# Fitting a nanobody to ribosomal protein eL33

How do you grip a surface where a small hydrophobic patch sits among lysines, small polar residues and exposed backbone? Nonpolar side chains have to fit the patch, while any polar group buried nearby needs a partner to replace the water it loses. That is the problem posed by this site on eL33, an archaeal protein of the large ribosomal subunit. All structures and outcomes here come from computational predictions of the interface, not from measurements.

Target: MNKLELIGKKGIIANYRRGRHTVHPKHCILVFSGITTRKDANKLIGRTVVWYSSSGKELKGKISRAHGNSGAVRAHFKKKGVPGQALGQKITIIK

Starting nanobody: QVQLQESGGGLVQAGGSLRLSCAASGNLSNVLLTGWYRQAPGKERELVAGIFPKGPIDYADSVKGRFTISRDNAKNTVYLQMNSLKPEDTAVYYCAVLIILNIIGGELKVYWGQGTQVTVSS

Here is the predicted structure of the unmutated complex.
């Protein structure tokens, strides 16, 4: 997949990344439709994603690496990270 | 463990319709994504349609407007309504689910069905 084919791709914010006793709200696990292998997940590295709050505020993140072998990816979000209400909600690749 | 059973495939003339079903059983408490994929001979498996638990739906460009994915949570079944079928839709269609195995570690697994053949004749 090239960059233009990925723009608009839909996914969800599956979970925060966790330490043993901590939650890292800037570091999330994302899953995208159609991305089910690590090979395909690696193609997403470096892409920018966005989540929109109910008030329309933007929160952007960047995909940093594959997570596991089933197509999930890790992403790093700006500001205070992803609020709890965003878990399970839509995320979209924008560039 | 999750088991998936596809049904509804068959032979149909171009312009016709089919409805595929994917019945899921086993431990379904942590499903993140259910989708339909297809693989034509000599080609890679490709996404047709995916549905997330809270409603976002994604379609391949080649099927938009013709195919509709839907879900019946009471029956743990996902459907693919395929209208205006074309010969290029000929493929084995697979249902897949993505599940969190370990919420703390974030471990995920994809389960695949056996596939159901769809053949669209000219």
């Amino acid at each position: 997949m090239n960059k233009l084919e990925l723009i608009g791709k839909k996914g969800i914010i599956a979970n925060y990344r966790r330490g043993r006793h901590t939650v890292h709200p800037k570091h999330c696990i994302l899953v995208f439709s159609g991305i089910t292998t690590r090979k395909d997940a690696n193609k997403l590295i470096g892409r920018t994603v966005v989540w929109y709050s109910s008030s329309g505020k933007e929160l952007k993140g960047k995909i940093s690496r594959a997570h596991g072998n089933s197509g999930a990816v890790r992403a790093h979000f700006k500001k205070k990270g992803v609020p709890g209400q965003a878990l399970g909600q839509k995320i979209t690749i924008i560039k | 463990q999750v088991q998936l059973q596809e049904s509804g495939g068959g032979l149909v003339q171009a312009g016709g319709s089919l409805r595929l079903s994917c019945a899921a059983s086993g431990n379904l408490s942590n499903v993140l994504l259910t989708g339909w994929y297809r693989q034509a001979p000599g080609k890679e498996r490709e996404l047709v349609a995916g549905i997330f638990p809270k409603g976002p739906i994604d379609y391949a460009d080649s099927v938009k407007g013709r195919f509709t994915i839907s879900r019946d949570n009471a029956k743990n079944t996902v459907y693919l309504q395929m209208n205006s079928l074309k010969p290029e839709d000929t493929a084995v269609y697979y249902c897949a689910v993505l599940i969190i195995l370990n919420i703390i570690g974030g471990e995920l697994k994809v389960y695949w069905g056996q596939g159901t053949q769809v053949t669209v004749s000219s």

Numbering is sequential along each chain, without antibody conventions. Residues belong to the nanobody unless marked as the target's. Each design is built on, and compared with, the best so far, called the working design.

## CDR2 and the surrounding contacts

The first design changes phenylalanine 52 to lysine, aspartate 58 to serine, leucine 98 to serine and valine 110 to histidine, and it ranks far worse. No reliable binding pose emerges. In the starting design, Phe52 lies across target Lys10, Gly11, Ile12 and Ser33, while Asp58 forms a salt bridge with target Lys9 and a hydrogen bond with target Ser33. Leu98 covers target Val31, and Val110 meets target Thr36 and Ser70. Replacing so much nonpolar surface is plausibly costly, but no single change can be blamed.

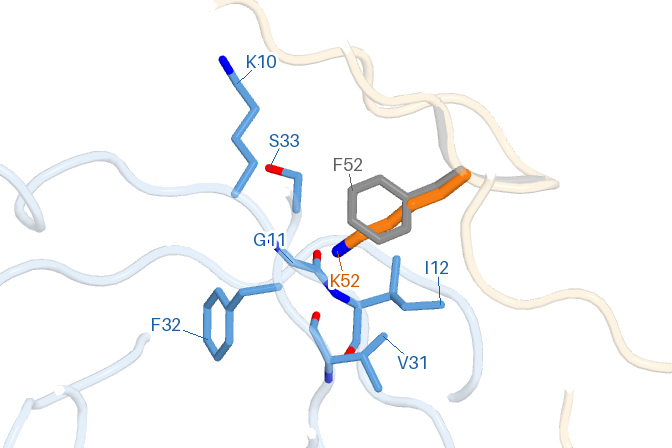
Phenylalanine 52 to lysine, laid onto the earlier pose near target Lys10, Ile12 and Ser33, with the old side chain gray, the new one orange and target residues blue. Here and below, any dashes link polar atoms that lie close in one sampled model; a bond that most other predictions lack is treated as absent in the text.

Changing isoleucine 57 to valine leaves the ranking about the same. Ile57 in CDR2 only grazes target Lys10, and Val57 makes a backbone hydrogen bond to it. That bond needs no particular side chain and brings no evident gain, so Ile57 stays.

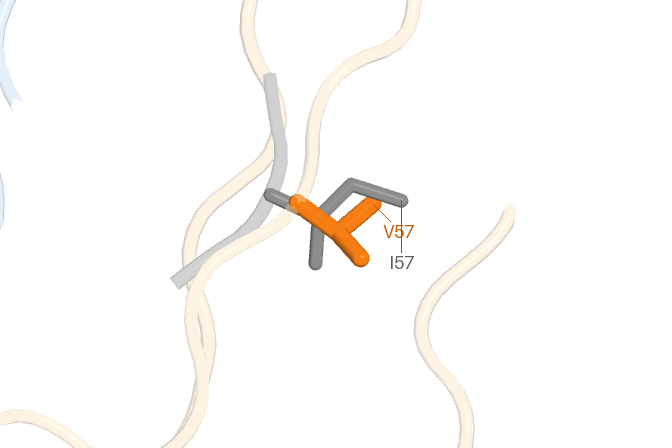
Isoleucine 57 to valine, with no target residue close enough to draw.

Leucine 33 to valine, aspartate 58 to glycine, isoleucine 103 to valine and leucine 108 to histidine together rank far worse. The prediction cannot settle on a pose. Leu33 in CDR1 had rested on target Ser33, Ile103 had a backbone bond to target Asn15, and Leu108 had packed against target Val31 and Ala72. Losing the Asp58 carboxylate and putting a polar ring on that hydrophobic patch are both possible causes.

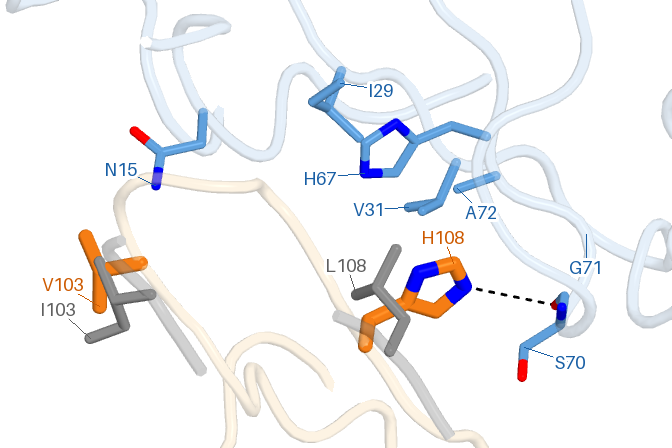
Leucine 108 to histidine and isoleucine 103 to valine, with target Asn15, Val31, His67 and Ala72.

The next design combines proline 56 to tyrosine, aspartate 58 to threonine, glycine 106 to tyrosine and leucine 108 to histidine, and also ranks far worse, with no dependable pose. Besides disturbing positions 58 and 108 again, it replaces Pro56, which leans on target Lys90, and Gly106, whose backbone bonds to target His67. Glycine allows backbone angles that tyrosine disfavors, which could add to the trouble.

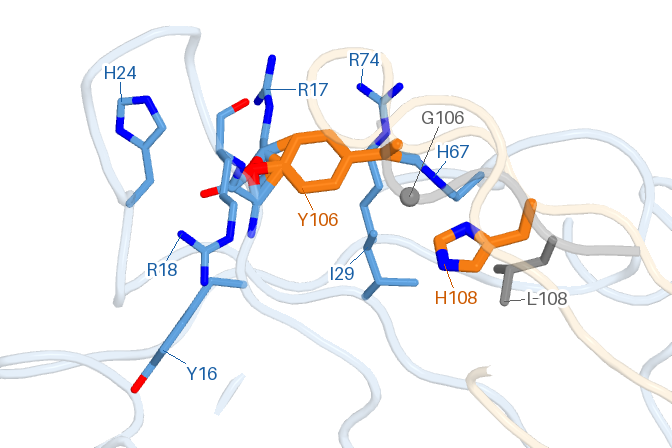
Glycine 106 to tyrosine and leucine 108 to histidine, with target Arg17, Arg18, Ile29 and His67.

## Along the CDR3 loop

With isoleucine 100 changed to leucine, the nanobody ranks better, and this becomes the working design. Ile100 has no persistent target contact, and Leu100 merely brushes target Asn15. That hardly explains the gain, though moving the side chain's branch away from the backbone may help the loop settle.

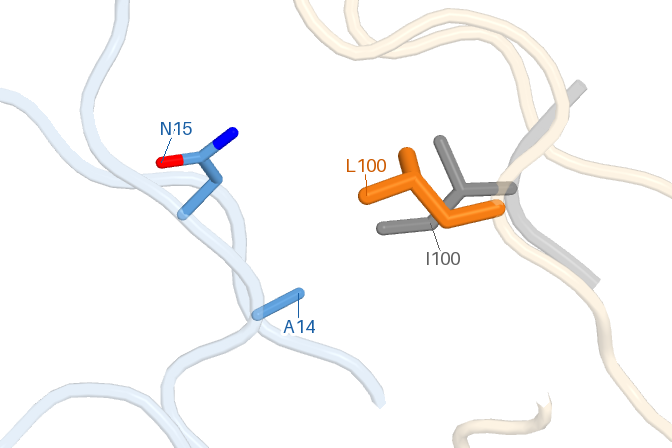
Isoleucine 100 to leucine, beside target Ala14 and Asn15.

A far worse ranking follows from phenylalanine 52 to leucine, aspartate 58 to asparagine, glycine 105 to arginine and lysine 109 to isoleucine. The complex can no longer be placed with confidence. Gly105 and Lys109 had only skimmed target His67 and Ser70, respectively, so suspicion falls more on CDR2. There, leucine lacks the broad face of Phe52, and asparagine lacks the charge of Asp58, although neither is tested alone.

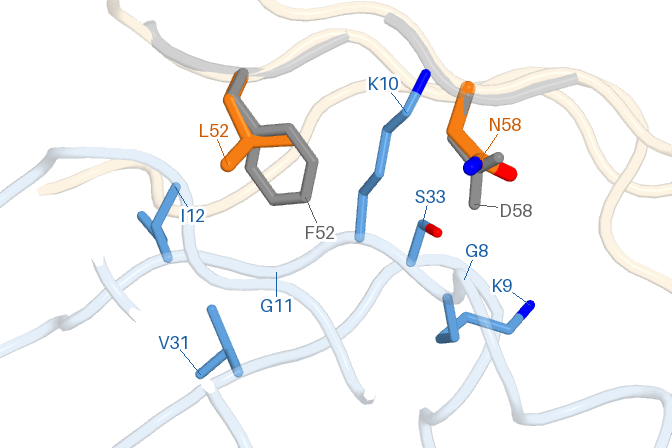
Phenylalanine 52 to leucine and aspartate 58 to asparagine, laid onto the earlier pose near target Lys9, Lys10, Ile12 and Ser33.

Glycine 105 to serine ranks better and is carried forward. Both residues make only glancing contact with target His67, but Leu32 in CDR1 now also packs against target Ala14. The benefit may be indirect, since serine restricts a backbone that glycine leaves flexible.

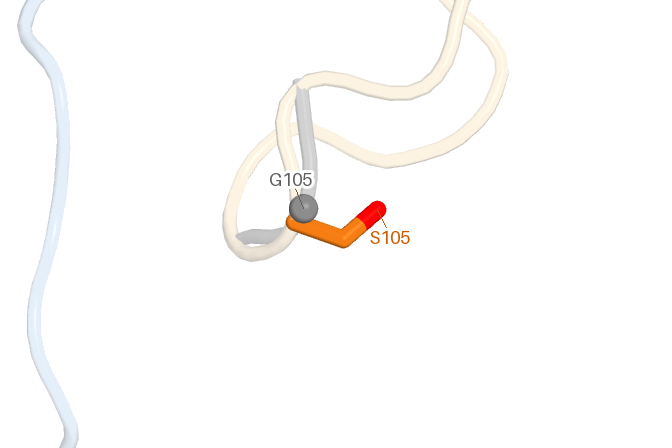
Glycine 105 to serine, with no target residue near enough to be shown.

When leucine 108 changes to phenylalanine, the design ranks worse. In the working design, Leu108's steady contact is a backbone hydrogen bond to target Ser70. Phe108 keeps it and adds packing against target Ala14, Ile29, Val31, His67 and Ala72, while Leu32 loses target Ala14. The ring probably crowds its neighbors, so touching more of the target need not mean a better fit.

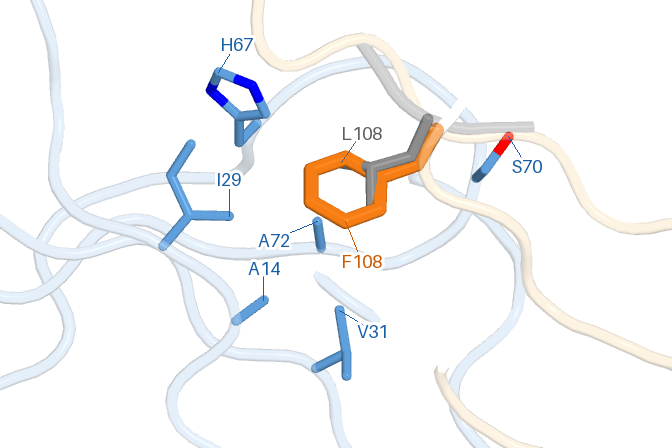
Leucine 108 to phenylalanine, among target Ala14, Ile29, Val31, His67, Ser70 and Ala72.

Isoleucine 103 to valine, now on its own, makes no real difference to the ranking. Either residue bonds to target Asn15 through its backbone, so the extra carbon seems unimportant. The working design keeps Ile103.

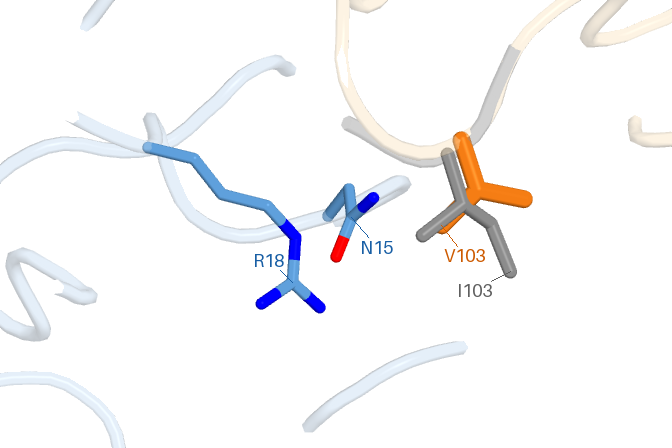
Isoleucine 103 to valine, near target Asn15 and Arg18.

## CDR2, CDR1 and the target's Ser33 loop

The ranking is essentially unchanged by lysine 54 to leucine. Lys54 in CDR2 hydrogen bonds to the backbone of target Leu87 and rests on target Gly88. Leu54 gives up the bond and packs against target Gly88 and Gln89. This looks like an even trade, and the lysine remains.

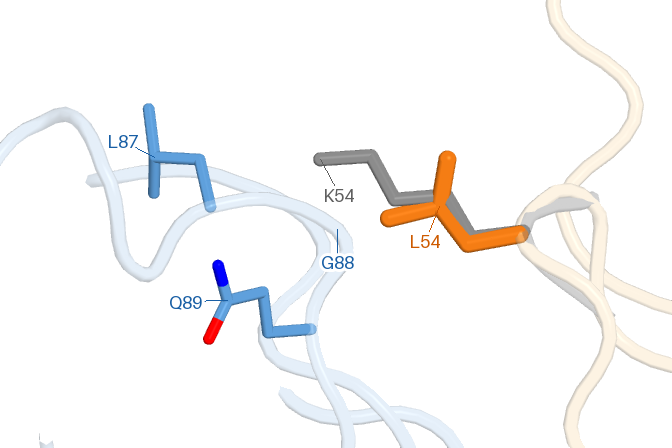
Lysine 54 to leucine, alongside target Leu87, Gly88 and Gln89.

Changing proline 53 to valine, aspartate 58 to serine, glycine 106 to tyrosine and valine 110 to phenylalanine gives a design that ranks far worse. No convincing pose survives. Pro53 had lightly touched target Ile12, Gly106 had bonded to target His67, and Val110 had packed on target Ser70. The added bulk in CDR3 may not fit, but once again Asp58 and its bond to target Ser33 are in the mix.

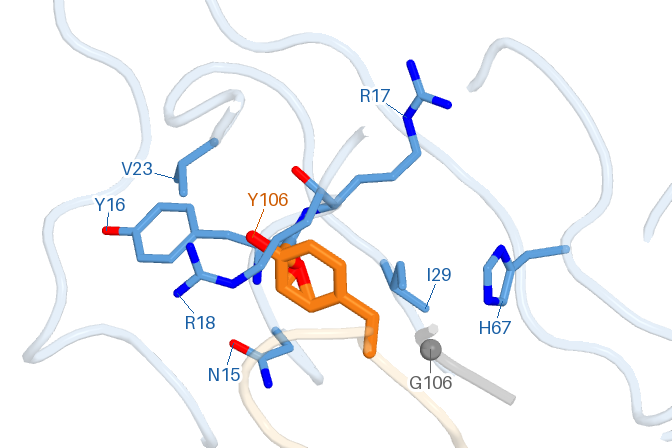
Glycine 106 to tyrosine, with target Asn15, Arg17, Arg18 and His67.

Aspartate 58 to tyrosine, with nothing else changed, ranks far worse. This alone is enough to lose a trustworthy pose. Asp58 no longer has a steady salt bridge to target Lys9 in the working design, but it still packs against and hydrogen bonds to target Ser33. Since designs with smaller or neutral replacements also lose the pose, a compact carboxylate is probably what suits this spot, though only tyrosine is tested in isolation.

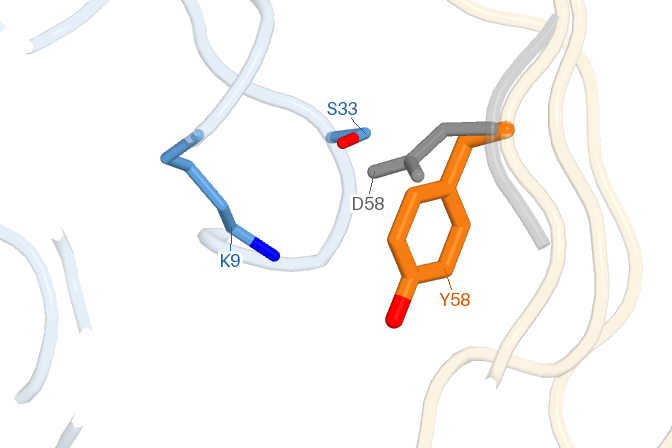
Aspartate 58 to tyrosine, laid onto the earlier pose beside target Lys9 and Ser33.

In CDR1, leucine 32 to phenylalanine ranks worse. The new ring keeps target Ile12 and Val31 but trades target Ala14 for the target's own Phe32, and the pose shifts. Leu98 comes off target Val31, framework Tyr37 comes off target Thr36, and the backbone bond to target His67 passes from Gly106 to Ser105. Ile103 gains packing on target Ala14 and Leu108 on target Ser70, apparently too little to compensate. The ring seems too large for the original arrangement.

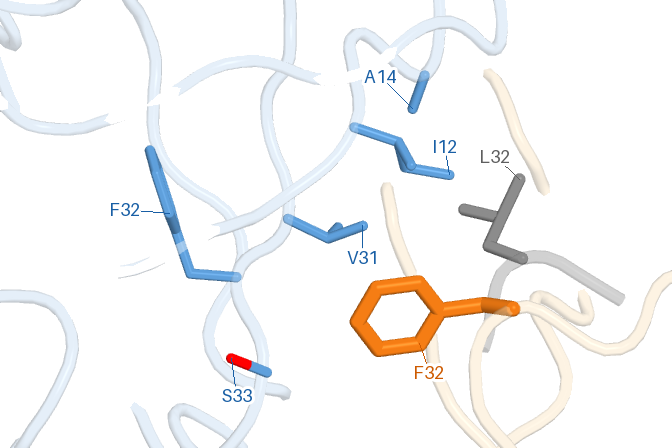
Leucine 32 to phenylalanine, with target Ile12, Ala14, Val31, Phe32 and Ser33.

## The Val31 patch and the lysine rim

Leucine 33 to phenylalanine, proline 56 to aspartate, asparagine 102 to glycine and leucine 108 to valine together rank far better, and all enter the working design. Phe33 packs on target Ser33, which Leu33 had by now only been grazing. Val108 lacks the backbone bond to target Ser70 but packs against target Val31 and Ala72, and Pro53 settles onto target Ile12. Asp56 makes less contact with target Lys90 than proline did, and position 102 has no steady contact before or after. Closer nonpolar packing is a reasonable explanation, but the credit belongs to the set.

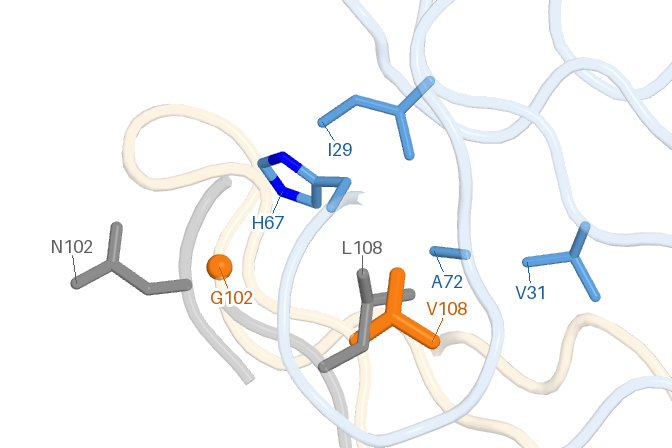
Leucine 108 to valine and asparagine 102 to glycine, with target Ile29, Val31, His67 and Ala72.

Valine 108 to threonine ranks worse. Threonine has nearly the same shape, with a hydroxyl replacing a methyl, yet the packing on target Val31 and Ala72 disappears. Backbone bonds form from Thr108 to target Ser70 and from Ser105 to target His67, and Lys54 packs on target Gly88, without making up the loss. Taken with the phenylalanine result, this suggests that position 108 should be both compact and nonpolar.

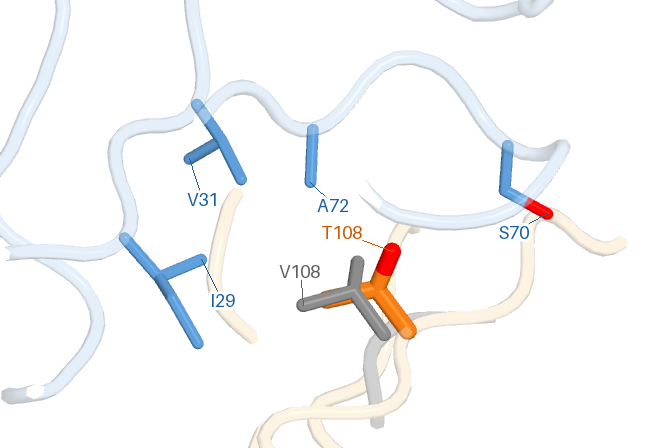
Valine 108 to threonine, near target Ile29, Val31, Ser70 and Ala72.

The combination of phenylalanine 33 to leucine, aspartate 56 to glutamate, isoleucine 57 to threonine and lysine 109 to tyrosine ranks worse. The longer Glu56 forms salt bridges with target Lys10 and Lys90, and Asp58 gains contact with target Lys10, but Phe52 loses target Ser33. Leu33 still packs on target Ser33, Thr57 keeps the backbone bond to target Lys10, and Tyr109 remains barely in touch with target Ser70. Exposed salt bridges often yield little because they compete with water, though the responsible change cannot be singled out.

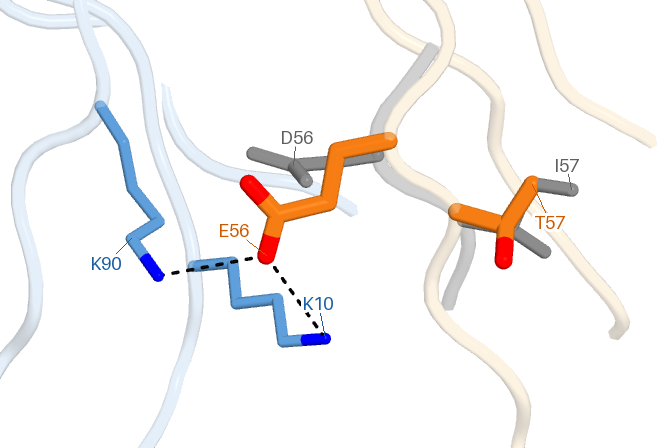
Aspartate 56 to glutamate and isoleucine 57 to threonine, with target Lys10 and Lys90.

## What the site favors

The best design overall carries Phe33, Asp56, Leu100, Gly102, Ser105 and Val108. It ranks far better than the start and has a confidently predicted interface.

Best design: QVQLQESGGGLVQAGGSLRLSCAASGNLSNVLFTGWYRQAPGKERELVAGIFPKGDIDYADSVKGRFTISRDNAKNTVYLQMNSLKPEDTAVYYCAVLILLGIISGEVKVYWGQGTQVTVSS

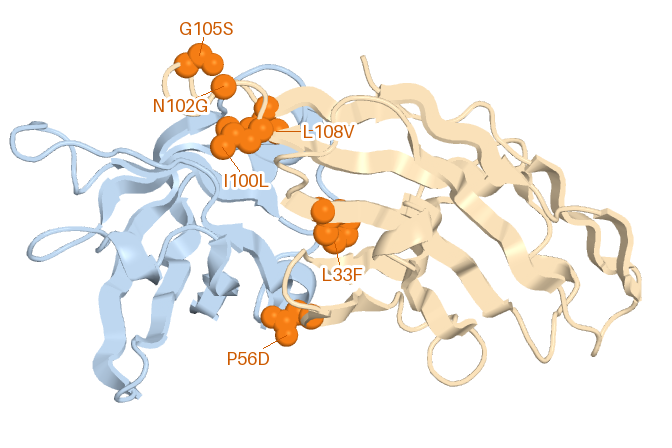
The whole complex, with the target pale blue, the nanobody pale orange and the side chains that differ from the start as orange spheres.

The predictions favor modestly sized aliphatic side chains on the target's hydrophobic patch: Leu32 against target Ile12, Ala14 and Val31, Leu98 against target Val31, and Val108 against target Val31 and Ala72. Around target Ser33, they favor Asp58 as a hydrogen bond partner, accompanied in the best design by the rings of Phe33 and Phe52. Framework Tyr37, Leu47 and Trp112 cover the target loop from Ser33 to Thr36, though none is varied here.

Backbone bonds from Ile57 to target Lys10, Gly106 to target His67 and Val110 to target Ser70 complete the modelled interface. Leu100 and Ser105 each help despite little direct contact, while positions 54, 57 and 103 tolerate the single changes tried.

The predictions argue against replacing Asp58, putting phenylalanine at 32 or 108, or making 108 polar. Extra contacts and salt bridges are no guarantee of better predicted binding, especially when existing packing is lost along the way.